# Nanobody mutants against cellular retinoic acid binding protein 2

The target is cellular retinoic acid binding protein 2 from Neognathae birds: MPNFSGNWKMKSSENFEELLKALGVNVMLRKIAVAAAAKPAVEIRQDGESFYIRTSTPVRTTEIRFRVGEEFEEQTVDGRPCKSLARWESEKKMVCEQRLLRGDGPKTGWAREMSSDGELILTMTADDVVCTRVYIRE

Starting nanobody, numbered sequentially along the chain: QVQLVESGGGLVQPGGRLRLSCAASGFSFRIDYMQWYRQSPGTERELVAAIAVETGISDYGDSVKGRFTISRDNAKTTVYLEMNSLKPEDTATYYCSAYVQGQQYWGRGTQVTVSS

This is the structural model for those sequences.
Amino acid sequence: MPNFSGNWKMKSSENFEELLKALGVNVMLRKIAVAAAAKPAVEIRQDGESFYIRTSTPVRTTEIRFRVGEEFEEQTVDGRPCKSLARWESEKKMVCEQRLLRGDGPKTGWAREMSSDGELILTMTADDVVCTRVYIRE
Amino acid sequence: QVQLVESGGGLVQPGGRLRLSCAASGFSFRIDYMQWYRQSPGTERELVAAIAVETGISDYGDSVKGRFTISRDNAKTTVYLEMNSLKPEDTATYYCSAYVQGQQYWGRGTQVTVSS
């Protein structure tokens, strides 16, 4: 069974700006955010059900630490604090539901899936809008 | 307790210049973005310029590009708008805005009047 651990670089990204628009981010901030999110590198360390995920671009780094099945705190794509809960949907696919700590907004979540070709597929959602990013091992 | 305080507005002749300041205080978390908006009576509020406070990456509205410059201080608590080659069309109340953890905050505004 494949393990998600490794160093990953982004191969493709679709709909990231559309995702930000669905989250209510204005056009000027979307352009700034797209520039800041360019060429991400991802480090994943998985030990059983425990995950550490670090995402780096030239201008910022983010980290999350969680166990599958246990709530953890993170931020939505547009920076709102949330409670997240990851679960296995299949042997190769982990899905995460998010709940805002305060306020209302679109329903958000993400999924991380290992493809049959060994690529990491990150899906991020806001209501009906889906952003897909594909990563390959370095 | 959180505050955004604009200053530097005033009356200036066409072709003149002004520098607006926005001082932020009372925020418990890092400010992600600072923005300048403007509004004239009878119009919709217009986004003029924005800056990512940590990185300095900025963008501008088409109507001010090349004439206005947004910047921040070393402490990243004050943001400036340098306005050059001012036109009567730039007359408006200018508002500072901050984004912190997905929430938007507003200042009270400062008046800029460009009189021909």

All structures here are computed, and each outcome compares modelled interfaces rather than measurements.

## Mutant 1

E54L and T55S, in CDR2, are predicted to stabilize the complex. E54 had no lasting contact, whereas leucine lies against target P58, V59 and R60, whose nonpolar portions probably suit it. T55 touched target V59; serine instead hydrogen-bonds to the backbone of target P58. Binder D32 also gains a salt bridge to target R60. This mutant becomes the parent.

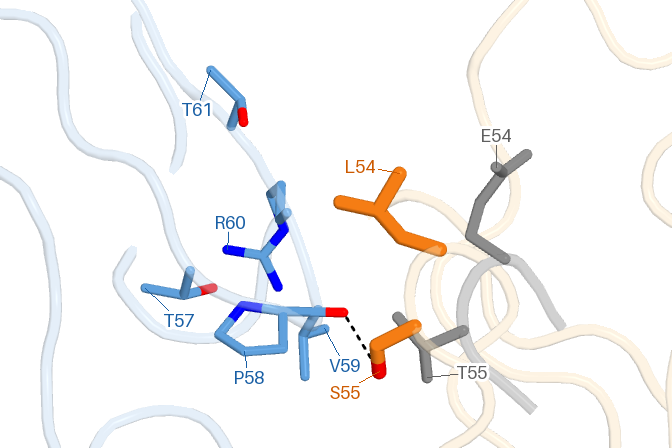
E54L and T55S beside target T57 to T61, with old side chains gray, new ones orange and target residues blue. Only one of the repeated predictions is pictured each time, with dashes for its possible hydrogen bonds; the text counts only contacts that most of the models share.

## Mutant 2

With A50F and L54F, the modelled interaction gets much weaker. Binder A50 sat against target M28, and L54 against the target's P58 loop. Two bulky rings may not fit, but the mutant cannot be placed reliably enough to tell. The parent stays.

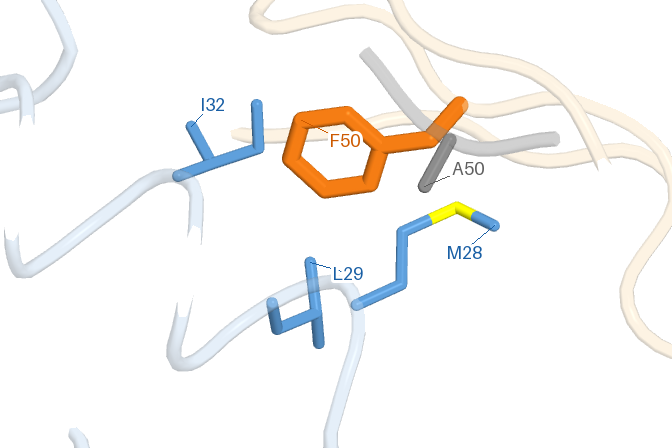
A50F near target M28, L29 and I32.

## Mutant 3

D32E, A52R and L54M bring a large predicted loss and are dropped. No dependable binding mode emerges. Glutamate keeps the charge that paired with target R60 but lengthens its reach, methionine replaces the branched leucine, and arginine may crowd the spot where alanine grazed target I32, P58 and V59.

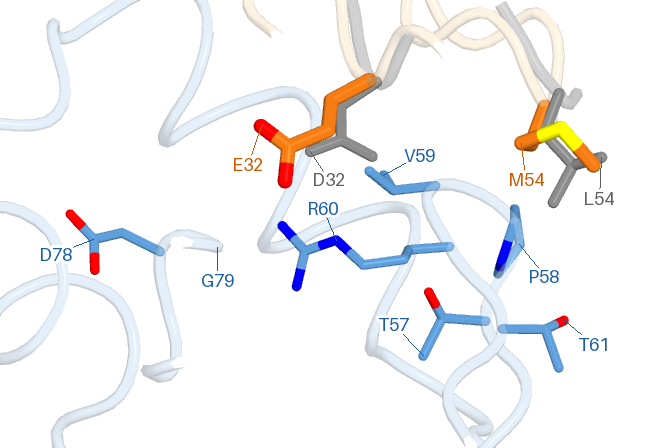
D32E and L54M, overlaid on the parent's pose, near target V59 and R60.

## Mutant 4

A52I with G102D is expected to reduce affinity sharply, so the parent stands. Both small residues only brushed the target, CDR3's G102 at target D78, G79 and R80. The new placement is uncertain, but slight contact need not mean spare room, and aspartate could repel target D78.

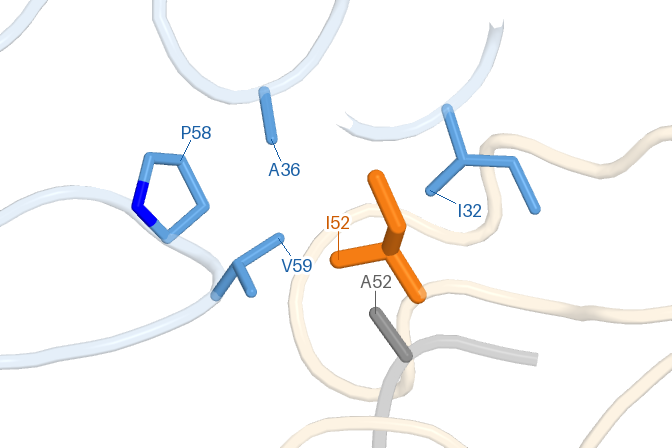
A52I near target I32, P58 and V59.

## Mutant 5

Y33F, L54I and G102R make binding far less likely, by the model, and are set aside. Binder Y33, which met target L29, I32 and V59, loses its hydroxyl; residue 54 branches differently; and a long cation arrives near target R80. Without a trustworthy pose, the cause stays open.

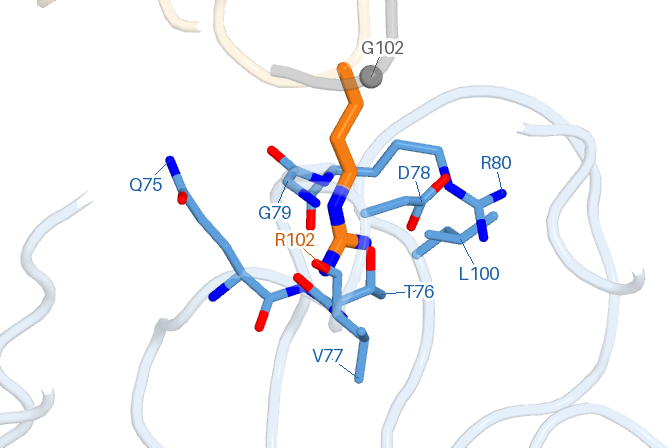
G102R, overlaid on the parent's pose, near target D78, G79 and R80.

## Mutant 6

D32Q, Q35F and Y99K are predicted to destabilize the complex greatly and are discarded. Neutral glutamine cannot keep the salt bridge to target R60, and lysine gives up the tyrosine's contact with target L29. Binder F35 still touches that leucine, and binder G102 gains a backbone hydrogen bond to target G79, apparently too little compensation.

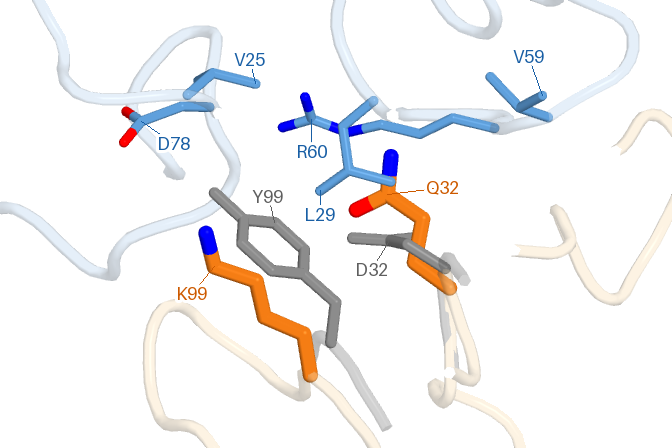
D32Q and Y99K with target L29, V59 and R60.

## Mutant 7

For L54S, S55D and G102S, the predicted loss is large, and the parent remains. The docking is unreliable. Plausibly, serine is too small to cover target V59 and R60 as leucine did, while aspartate disturbs the hydrogen bonding to target P58.

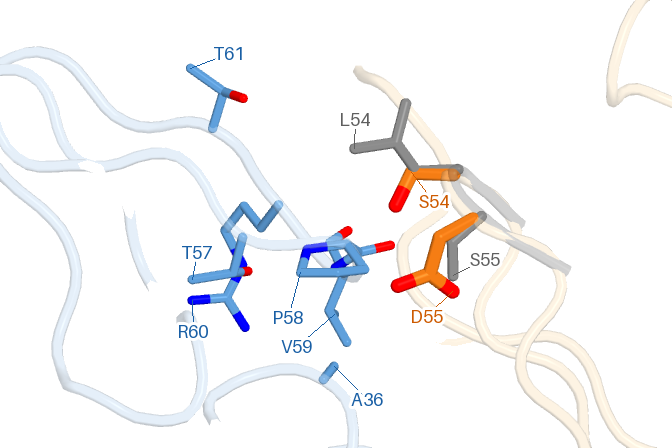
L54S and S55D, overlaid on the parent's pose, beside target P58, V59 and R60.

## Mutant 8

M34F, S58A and V100S are expected to enhance affinity, and all carry forward. Binder positions 34 and 100 have no stable target contact before or after, and position 58 still only skims target I32. The contacts do not explain this gain.

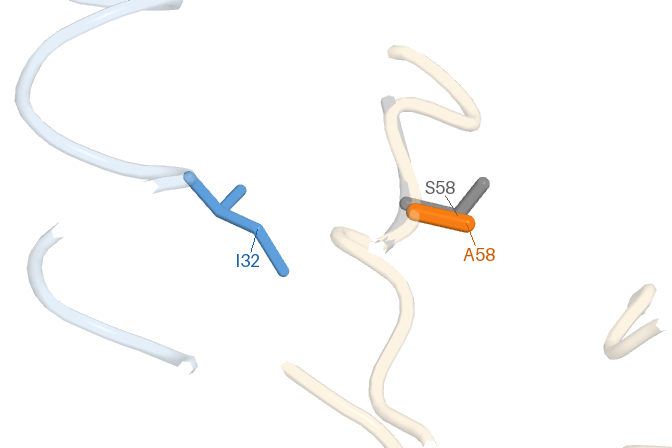
S58A near target I32.

## Mutant 9

The modelled interaction weakens greatly with A52M, D59V and Y99F, leaving the parent in place. Binder D59 lay along target M28, K31 and I32, where its charge may complement the lysine, and Y99 met target L29. With no credible pose, crowding at binder position 52 is just one candidate.

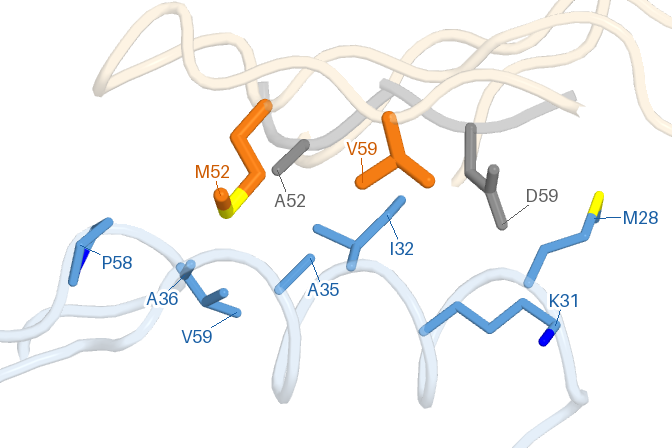
D59V and A52M near target M28, K31, I32 and V59.

## Mutant 10

L54Y, D59G and Y99S give a large predicted loss and are not kept. Tyrosine hardly reaches target V59, glycine only grazes target M28 and I32, and serine leaves target L29. Hydrogen bonds from binder Y37 to target N26 and binder S55 to target P58 are also lost, suggesting widespread loosening despite small gains elsewhere.

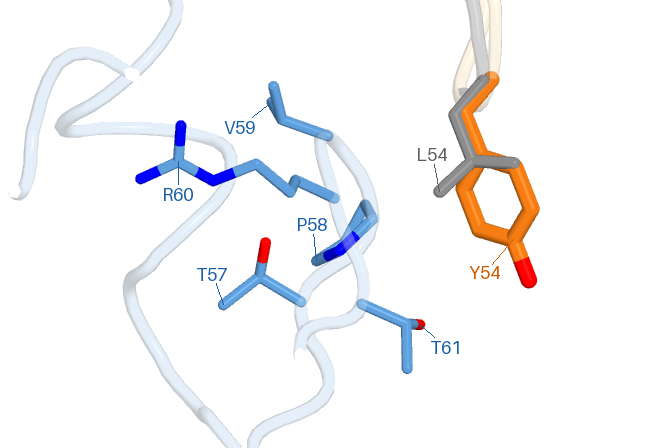
L54Y beside target P58, V59 and R60.

## Mutant 11

L54K plus S55P is much less likely to bind, by the model, so the parent holds. Lysine loses leucine's contact with target R60, perhaps through charge repulsion. Proline touches target P58 and V59 but, lacking both a backbone NH and a hydroxyl, forfeits serine's hydrogen bonds.

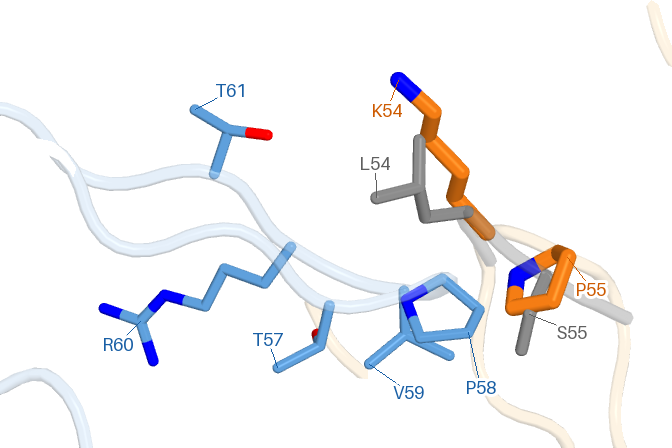
L54K and S55P against target P58, V59 and R60.

## Mutant 12

Y33E, L54T and S55H are expected to cut affinity steeply and are dropped. The model settles on no clear arrangement. Glutamate probably suits the greasy target L29, I32 and V59 poorly, and the other changes alter both residues holding the target's P58 loop.

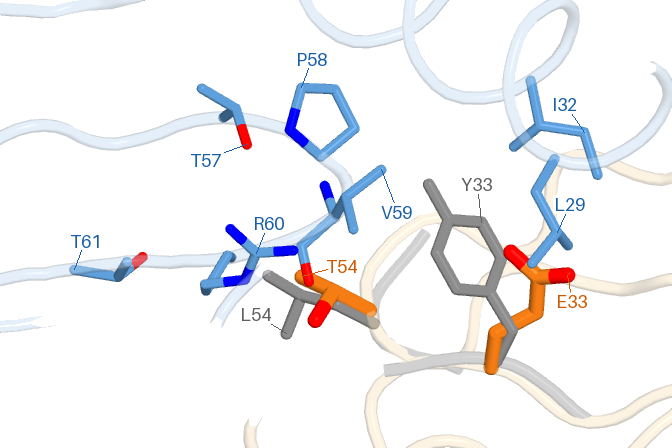
Y33E and L54T, overlaid on the parent's pose, near target L29, I32 and V59.

## Mutant 13

A52F, Q101L and G102Y are predicted to destabilize the complex severely; the parent is retained. Binder Q101 rested on target P81, and both rings replace tiny residues at the target's surface. Crowding is plausible, though the pose is too uncertain to confirm it.

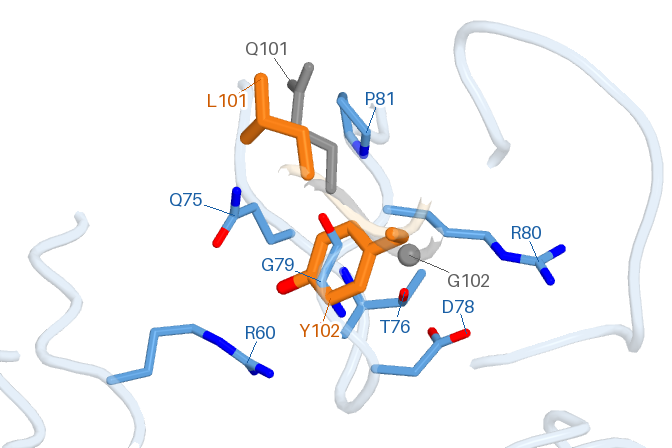
G102Y and Q101L, overlaid on the parent's pose, near target D78 to P81.

## Mutant 14

With D32S, Q101P and G102M, the modelled interaction gets far weaker, and none is kept. Serine loses the salt bridge to target R60. Proline touches target G79 while methionine takes over target P81, and binder Q35 and Y37 lose their hydrogen bonds to target N26, suggesting the nanobody shifts.

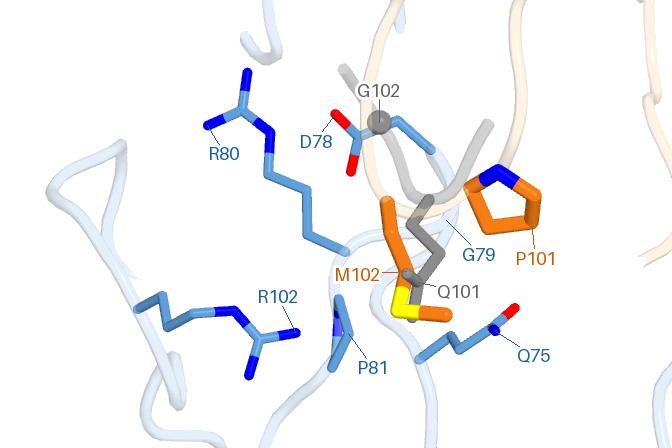
Q101P and G102M near target G79 and P81.

## Mutant 15

D32N and Q101S produce a large predicted loss, so the parent continues. Asparagine resembles aspartate in shape but is neutral, and the salt bridge to target R60 disappears. The shorter serine only brushes target P81. A new backbone hydrogen bond from binder G102 to target D78 seemingly cannot offset this.

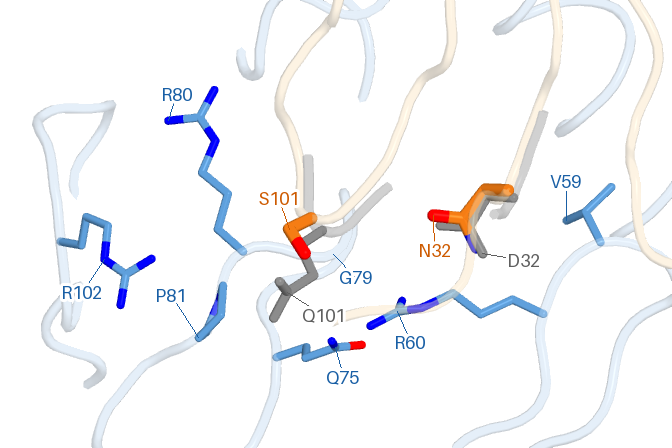
Q101S and D32N with target R60 and P81.

## Mutant 16

Y33F, Y99L and Q104N bring a predicted gain and form the new parent. Phenylalanine keeps the contacts with target L29, I32 and V59, so the hydroxyl looks dispensable, and Y33F alone probably did not sink mutant 5. However, leucine only grazes target L29, asparagine loses a faint touch on target N26, and binder Y37 loses its hydrogen bond there. The contacts leave the improvement unexplained.

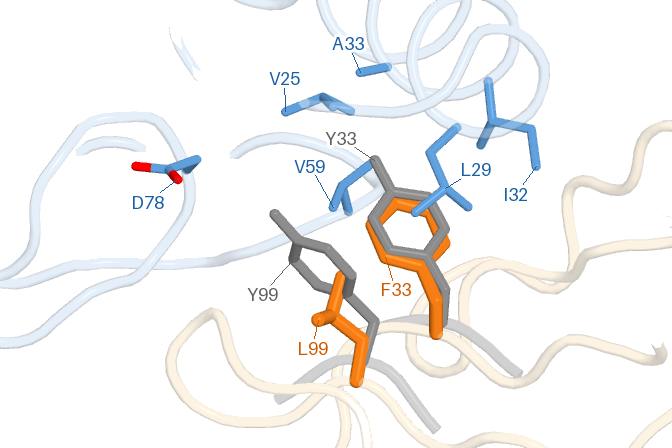
Y33F and Y99L near target L29, I32 and V59.

## Mutant 17

R30E, F33Y and S55P are expected to reduce affinity and are not adopted. Binder R30 lay against target R60, despite their like charges, and hydrogen-bonded to target Q75; glutamate holds neither. Tyrosine loses target V59, proline again drops the hydrogen bond to target P58, and binder L54 comes away from target V59 and R60.

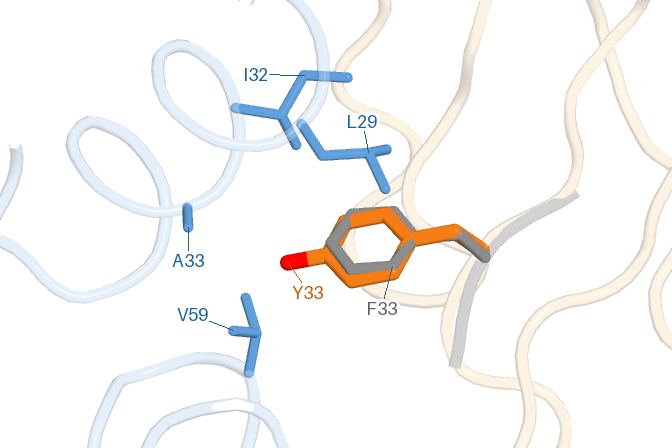
F33Y near target L29, I32 and V59.

## What the predictions favor

Mutant 16 is the best design overall, with a confidently modelled interface and a large predicted gain over the start: QVQLVESGGGLVQPGGRLRLSCAASGFSFRIDFFQWYRQSPGTERELVAAIAVLSGIADYGDSVKGRFTISRDNAKTTVYLEMNSLKPEDTATYYCSALSQGQNYWGRGTQVTVSS

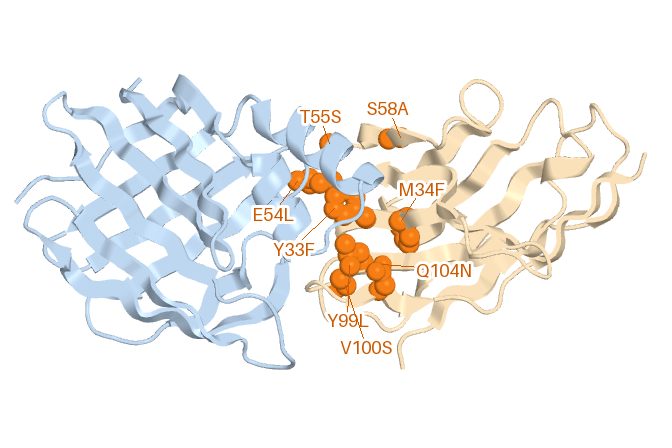
The final complex, target pale blue and binder pale orange, with side chains that differ from the start as orange spheres.

Every mutant combines changes, so individual preferences are inferences. On the target's helical patch of M28, L29 and I32, the predictions favor mostly nonpolar cover: an aromatic at binder position 33, supported by L47, A50 and I57. Binder D59 lies by target K31, and binder Q35 hydrogen-bonds to target N26.

Around target P58, V59 and R60, they favor leucine at binder position 54, a serine at 55 that bonds to the backbone, and aspartate at 32 for the salt bridge. Binder R30 and Q101 extend the interface to target Q75 and P81.

They disfavor enlarging binder A52 or G102, neutralizing D32, placing proline at 55, or replacing L54, even with similar residues. Every mutant containing such a change is predicted to bind more weakly than its parent.